Designing a minibinder for a beta-barrel protein

An exposed beta strand poses a double chemical problem: its backbone needs hydrogen-bond partners in register, while the mixed polar and greasy side chains around it need compatible neighbors. Here that surface belongs to an outer membrane protein with a beta-barrel domain from Marinoscillum furvescens DSM 4134.

Target sequence: MKNLFFTTLLTLFLGFTAQAQIPPKTNFLTGYFSYSNFNSGDQSQDSNRESLGIGIGYGRFLSENSALGIQASYSWNTLNTFYLAIAERQYKSFGDKFYGFIEFYAGASRIEDIGNQIFLGARPGISYFLNEKWAIEANLGGINVGRQFNNDGPNSNNFSIGLLNELDFSLAYYF

Starting binder, 74 residues: MQIQITQYDDDDDISALESIAEMLDDIVTISEDDIEYREDTSSEDDGYSYYTTILFVRRNGKEYLWKIEAQVPN

Modelled complex:
């Protein structure tokens, strides 16, 4: 009797978690805080660039587990930067409350006194739902490419790849 | 862990997306024959190793300055 009960309960649980999804027409708002620090091996220049940032995002699910949205942020402490992007998220459930996602984005930024940048990239993230509406989210690194148009000096192209090298935490409201 | 590659150029004749695509191709296809000069530096701080490589690269009649920076946990 116990083994049949546990087997039945486990089967029902696995069935429910396999069907977890975020329906179309769901909206979400995000507020996030970021911290980054990058050093280089070049000791002849100030290589330590700490940056603090805040941002907001809005997205809407256009199909199950797939959302399109916009993001804006401002960062400071070393270089004052405005950031604006469009982003697309693709979610996958790994349990009742736990989702992974890949976020594909493209956008532009203005770096005060330096220049402008355009960019695109992809970053994996996680969402943990505290309840049906509120989630905590984190990004786990990612890939970025871009071109910087400098006010002074040559322009540049940038490629970056990182894992667990930046701290991006957010609170999300799904409605 | 993070790796950054910065390619400096003065070429304004192509679009930004085209320029990015050329950099990505160069990253994959670059050879020692393209490198005119290389300088490597490294340092260590707070449980991380930091590496910087400066390259002067000549391809297709153009010269590029490349900066490759890596931050790796010890």
């Amino acid at each position: 009797m116990k083994n049949l009960f546990f087997t039945t309960l486990l089967t029902l649980f696995l069935g429910f978690t396999a069907q977890a999804q975020i329906p179309p027409k769901t909206n979400f708002l995000t507020g996030y805080f970021s911290y980054s620090n990058f050093n280089s091996g070049d000791q002849s220049q100030d290589s330590n660039r700490e940056s603090l940032g805040i941002g907001i995002g809005y997205g809407r699910f256009l199909s199950e587990n797939s959302a399109l949205g916009i993001q804006a942020s401002y960062s400071w402490n070393t270089l004052n930067t405005f950031y604006l992007a469009i982003a697309e998220r693709q979610y996958k459930s790994f349990g009742d409350k736990f989702y992974g996602f890949i976020e594909f984005y493209a956008g532009a930024s203005r770096i005060e006194d330096i220049g402008n940048q355009i960019f695109l990239g992809a970053r994996p993230g996680i969402s943990y739902f505290l309840n049906e509406k509120w989630a905590i989210e984190a990004n786990l690194g990612g890939i970025n490419v871009g071109r910087q148009f400098n006010n002074d000096g040559p322009n540049s192209n940038n490629f970056s790849i990182g894992l667990l090298n930046e701290l991006d935490f957010s609170l999300a409201y799904y409605f | 862990m993070q790796i950054q590659i910065t390619q400096y150029d003065d070429d304004d004749d192509i679009s930004a997306l085209e320029s990015i695509a050329e950099m990505l191709d160069d990253i994959v296809t670059i050879s020692e024959d393209d490198i005119e000069y290389r300088e490597d530096t490294s340092s260590e701080d707070d449980g991380y190793s930091y590496y910087t490589t400066i390259l002067f690269v000549r391809r297709n009649g153009k010269e590029y300055l490349w900066k490759i920076e890596a931050q790796v946990p010890n």

The binder's first strand pairs with the target between Asn155 and Leu163, its helix lies beside Val145, Arg147 and Phe159 of the target, and its other strands reach the target's Phe38 to Gly41. All structures are computer models, and all outcomes are predicted from them, not measured. Each design is compared with the reference, the best design so far. Mutations are always in the binder.

1. Does isoleucine 27 to lysine help, hurt or make no difference? It is predicted to hurt badly. The helix's Ile27 rests against the target's Phe159, whereas lysine finds no steady partner, and the binder's Met23 loses that ring too. A charged side chain probably disrupts this greasy cluster.

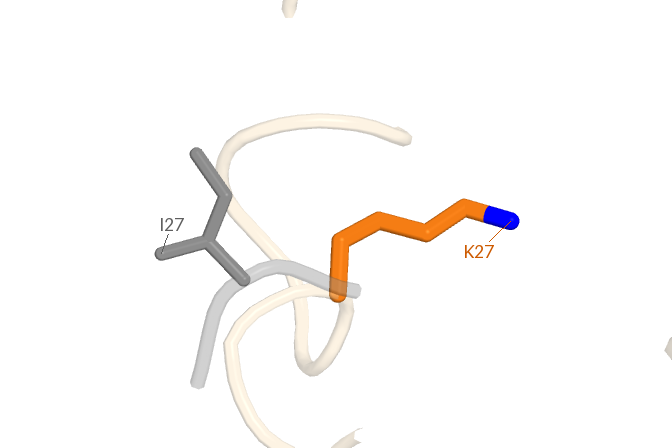
Isoleucine 27 to lysine, with the old binder overlaid on the new pose, the old side chain gray, the new one orange, and no target residue (blue in other close-ups) near enough to draw. Each close-up shows one of several predicted models, with close polar atoms joined by dashes; some don't hold up in repeat predictions, and the text doesn't count them.

2. What is your estimate for methionine 1 to isoleucine, isoleucine 5 to tryptophan and glutamate 69 to leucine together? They weaken binding, by this estimate. Both first-strand positions keep their backbone hydrogen bonds, but Leu69 loses glutamate's contact with the target's Phe38. Trp5 still meets the target's Phe159 while the binder's Met23 no longer does, suggesting crowding, though no mutation is isolated.

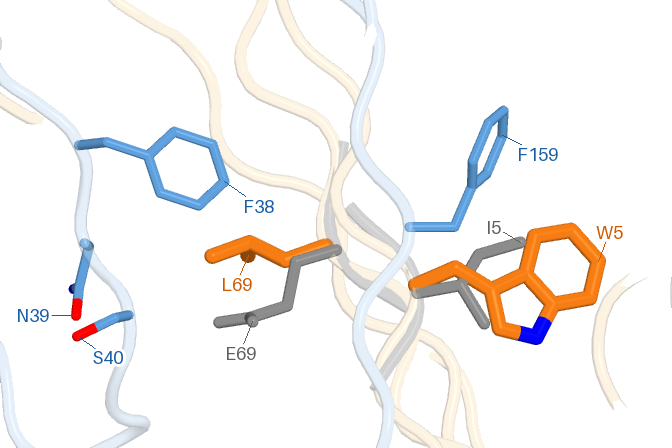
Isoleucine 5 to tryptophan and glutamate 69 to leucine, with target Phe38, Asn39, Ser40 and Phe159.

3. Would the design bind better or worse after isoleucine 3 to proline, tyrosine 8 to phenylalanine and glutamate 69 to serine? Far worse, the models predict, and no reliable bound arrangement emerges. The original residues meet the target's Ile161, Ser156 and Phe38, respectively. Proline lacks the backbone NH used in strand pairing, making it a plausible but unproven cause.

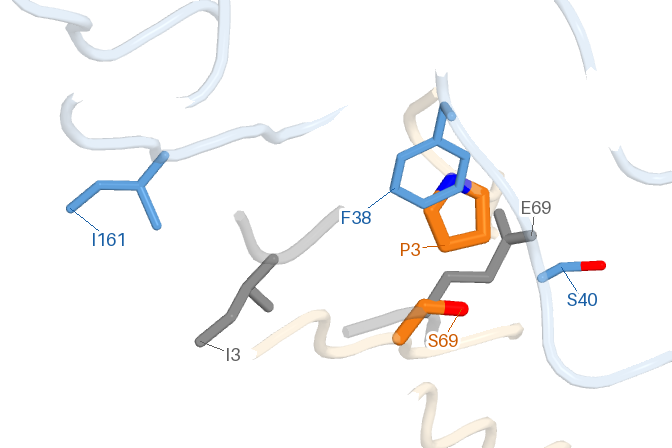
Glutamate 69 to serine and isoleucine 3 to proline, overlaid on the earlier pose, with target Phe38, Ser40 and Ile161.

4. Is it correct to say that methionine 1 to glycine outperforms the reference? No, predicted performance is on par. Glycine keeps the backbone hydrogen bond to the target's Leu163, so the methionine side chain appears dispensable.

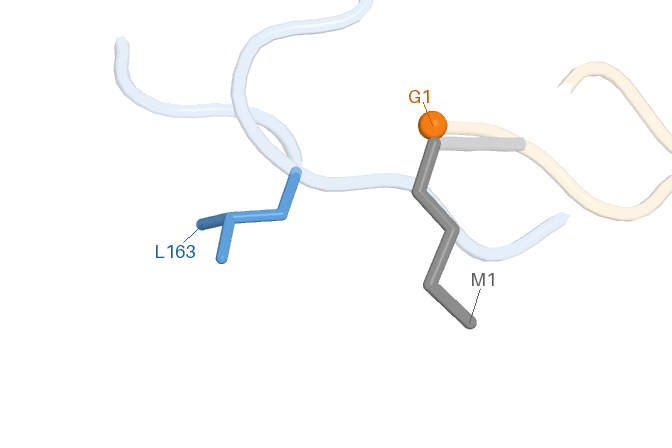
Methionine 1 to glycine, with target Leu163.

5. How would you rate isoleucine 3 to leucine, glutamine 4 to phenylalanine and glutamine 7 to tyrosine? They hurt greatly in the prediction, leaving the binder's placement uncertain. In the reference, Ile3 pairs with the target's Ile161, Gln4 lies against its Phe38 and Ser160, and Gln7 hydrogen-bonds to its Asn157. Bulky rings may fit this strand poorly, but the mutations cannot be judged separately.

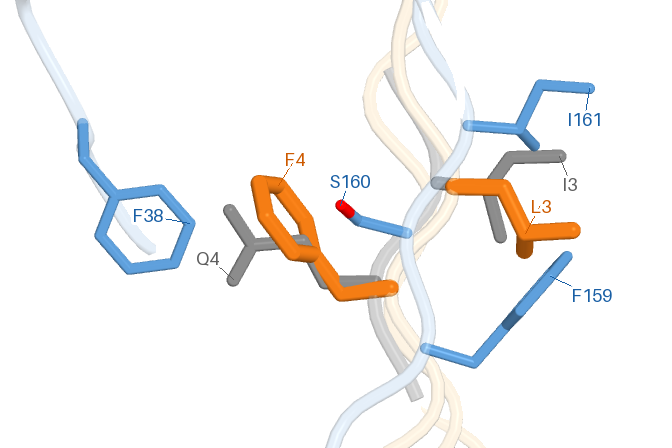
Glutamine 4 to phenylalanine and isoleucine 3 to leucine, with target Phe38, Phe159, Ser160 and Ile161.

6. Does glutamine 2 to glutamate strengthen, weaken or preserve binding? It preserves it, by this estimate. Similar in shape to glutamine, glutamate still lies against the target's Phe38 and hydrogen-bonds to its Asn165. The added charge seems tolerated.

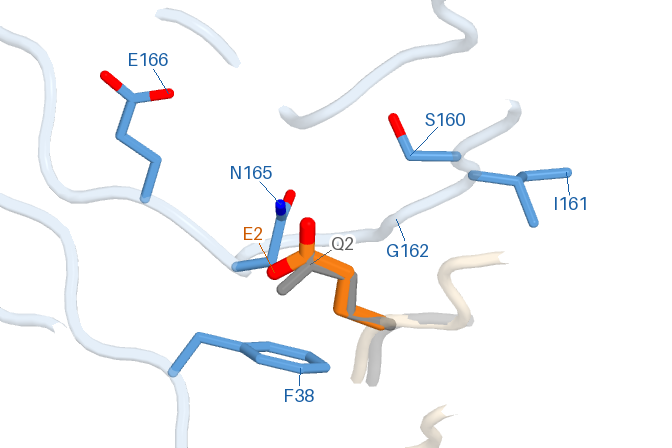
Glutamine 2 to glutamate, with target residues including Phe38 and Asn165.

7. Is binding better or worse after methionine 1 to asparagine, methionine 23 to threonine and leucine 24 to alanine? Worse, according to the models. Asn1 keeps its backbone bond, but the shorter helix residues lose hold of the target: position 23 leaves Asn157 through Phe159, and position 24 leaves Val145 and Phe159. Lost packing is the likeliest explanation, though the mutations come together.

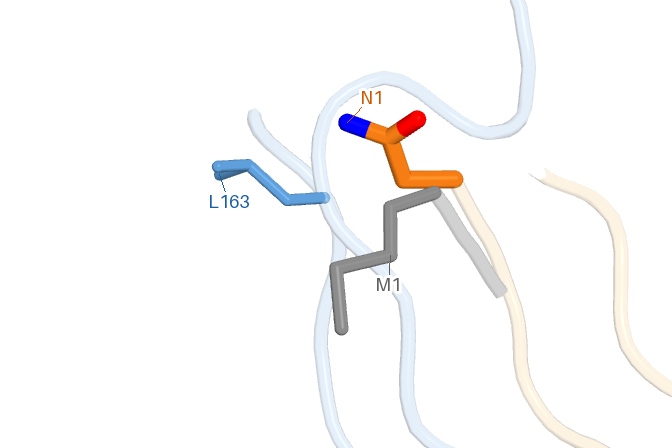
Methionine 1 to asparagine, with target Leu163.

8. Does a design with methionine 1 to serine, isoleucine 5 to methionine and glutamate 69 to glycine outperform the reference? No, it is predicted to fall far short, with no dependable docking. Ile5 originally pairs with and presses against the target's Phe159, while Glu69 meets its Phe38 and Ser40. Methionine and glycine favor strands less than the residues they replace and might loosen the sheet, but the cause is unresolved.

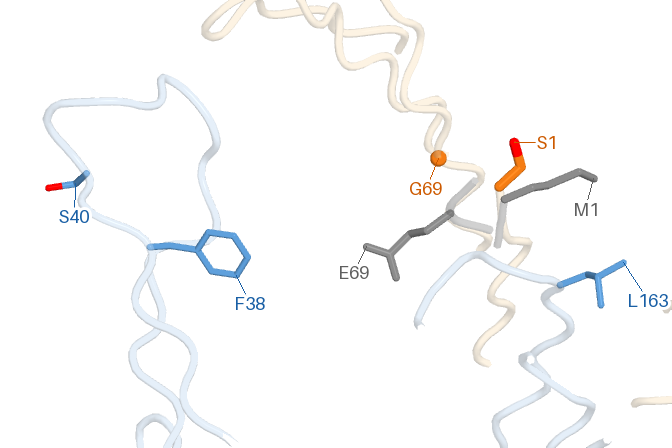
Methionine 1 to serine and glutamate 69 to glycine, with target Phe38, Ser40 and Leu163.

9. Do serine 19 to isoleucine, leucine 24 to isoleucine and tyrosine 50 to valine help, hurt or change nothing? They are predicted to hurt severely, and the models settle on no convincing complex. Isoleucine cannot make Ser19's side-chain hydrogen bonds to the target's Arg147 and Asn157. Leu24's fit against the target's Val145 and Phe159, or Tyr50's against its Asn39 and Ser40, could also suffer.

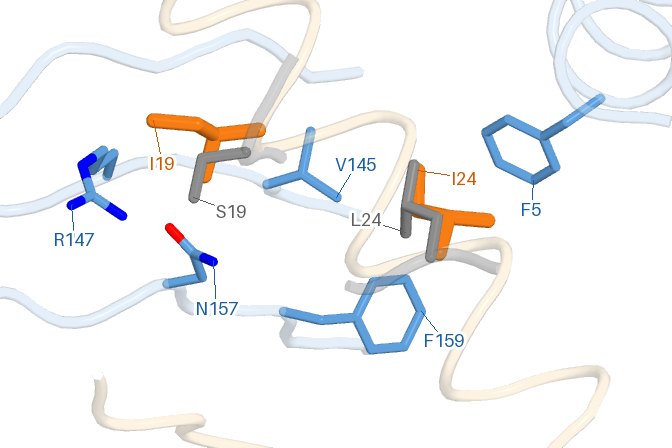
Serine 19 to isoleucine and leucine 24 to isoleucine, with target Phe5, Val145, Arg147, Asn157 and Phe159.

10. What would you expect from methionine 1 to lysine? It weakens binding, by this estimate. The backbone bond to the target's Leu163 survives, as it does with glycine, so the contacts do not explain the loss. Positive charge may be unwelcome here.

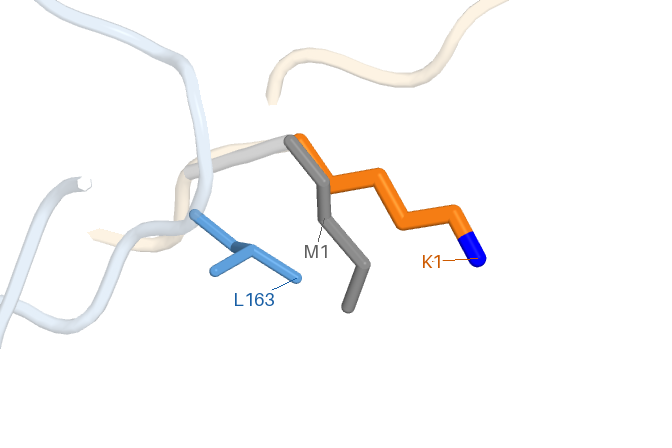
Methionine 1 to lysine, with target Leu163.

11. Would the design bind better or worse after methionine 23 to phenylalanine? Better, the models predict, and it becomes the reference. The ring keeps methionine's contacts with the target's Asn157, Asn158 and Phe159 and also reaches its Val145. A larger, rigid hydrophobic group probably fills this space more completely, consistent with threonine's loss of contact in design 7.

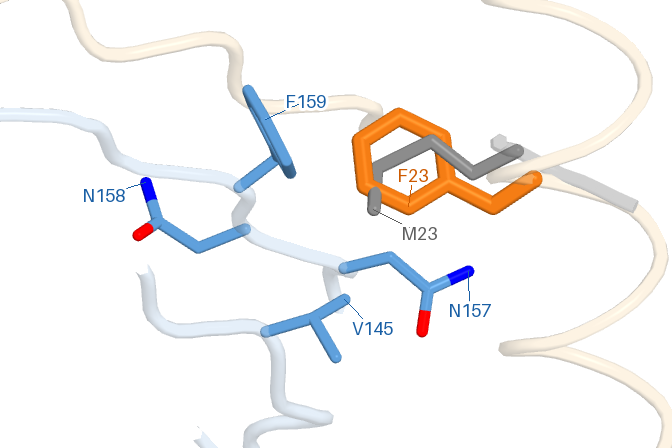
Methionine 23 to phenylalanine, with target Val145, Asn157, Asn158 and Phe159.

12. Is it correct to say that glutamate 69 to arginine outperforms the new reference? No, the two are predicted to be on par. Glutamate lies against the target's Phe38, whereas arginine only grazes its Ser40 and Gly41. Neither that packing nor the negative charge appears essential.

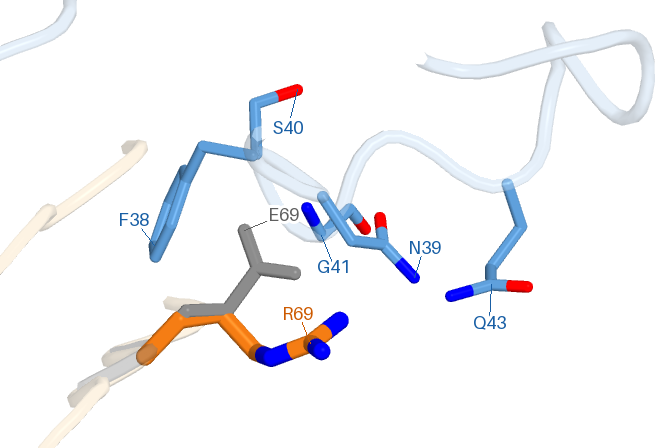
Glutamate 69 to arginine, with target Phe38, Asn39, Ser40, Gly41 and Gln43.

13. How would you rate glutamine 4 to arginine? Neutral, in the prediction. The side chain trades the target's Ser160 for its Phe38, suggesting that another long, flexible polar residue serves about equally well.

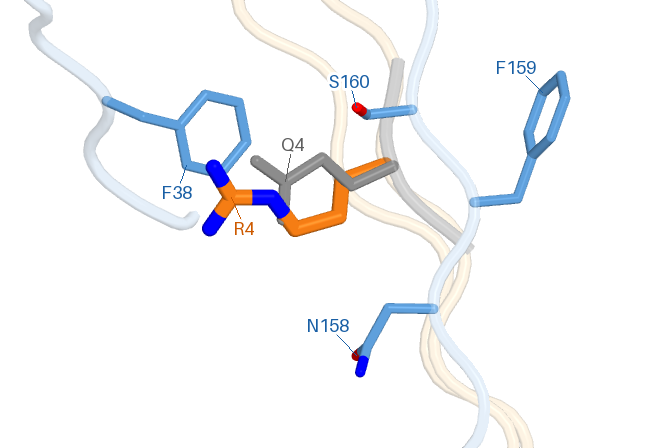
Glutamine 4 to arginine, with target Phe38, Asn158, Phe159 and Ser160.

14. Do isoleucine 3 to methionine, isoleucine 20 to valine and glutamine 71 to asparagine strengthen, weaken or preserve binding? They preserve it, by this estimate. Met3 keeps its backbone bond and adds packing against the target's Phe159 and Ile161. Meanwhile the shorter Val20 only brushes the target's Val145 through Arg147, and Asn71 scarcely reaches its Phe38. Gains and losses may cancel.

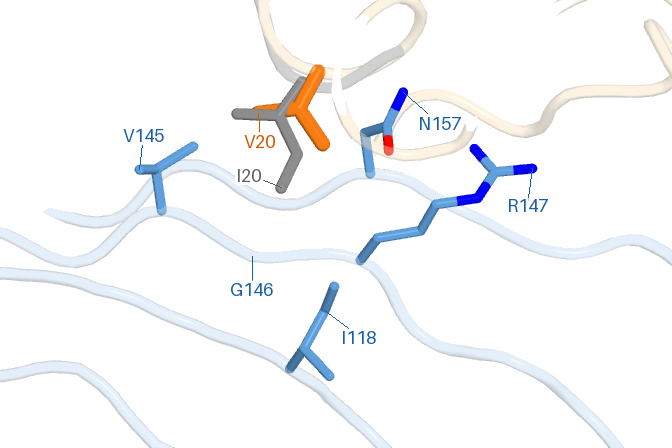
Isoleucine 20 to valine, with target Ile118, Val145, Gly146, Arg147 and Asn157.

15. Is binding better or worse after aspartate 10 to tyrosine, glycine 47 to phenylalanine and phenylalanine 56 to isoleucine? Better, by prediction, and all three are carried forward. In the binder's loop, Tyr10 rests against the target's Pro154, which aspartate hardly reaches; aromatic rings often pack well against proline. Positions 47 and 56 have no steady target contact before or after, but the binder's Thr52 gains contacts with the target's Ser40 and Gly41. Indirect effects are possible, so no single mutation earns the credit.

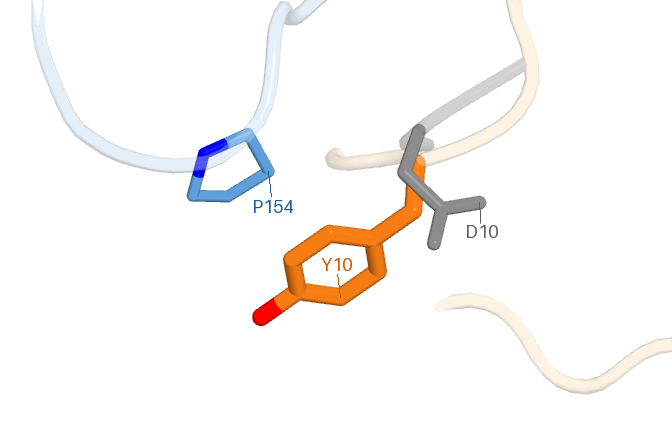
Aspartate 10 to tyrosine, with target Pro154.

Design 15 is the best overall, combining Phe23 with Tyr10, Phe47 and Ile56. Its modelled interface is confident, and it is predicted to bind far better than the start.

Final binder: MQIQITQYDYDDDISALESIAEFLDDIVTISEDDIEYREDTSSEDDFYSYYTTILIVRRNGKEYLWKIEAQVPN

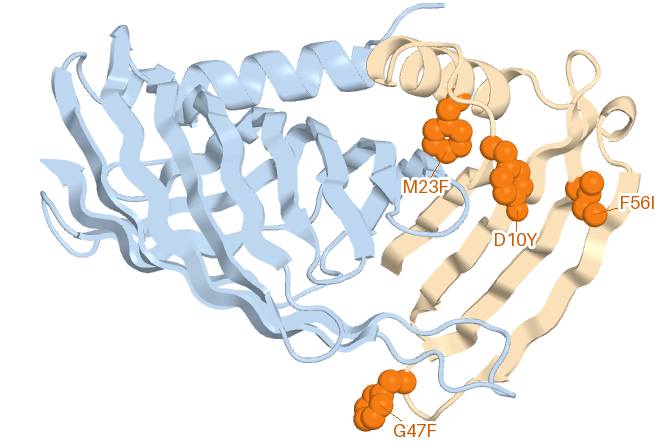
The final complex, with the target pale blue, the binder pale orange and side chains that differ from the start as orange spheres.

For this target, the predictions favor an unbroken binder strand pairing through positions 1, 3, 5, 7 and 9 with the target's Leu163, Ile161, Phe159, Asn157 and Asn155. Beside it, they favor hydrophobic helix residues at 20, 23, 24 and 27 covering the target's patch around Val145 and Phe159, with phenylalanine at 23 the clearest individual gain. The final model also retains the binder's Asp9 and Ser19 as polar partners for the target's Arg147, and places an aromatic residue at 10 against its Pro154, although none of these is tested alone.

Binder positions 2, 4 and 69 accept the long charged replacements tried singly, and position 1 accepts glycine. The predictions argue against lysine at 1 or 27. Less certainly, because the evidence comes from combined mutations, they discourage proline or added bulky rings within the pairing strand, shrinking positions 23 and 24, and removing the hydroxyl at 19.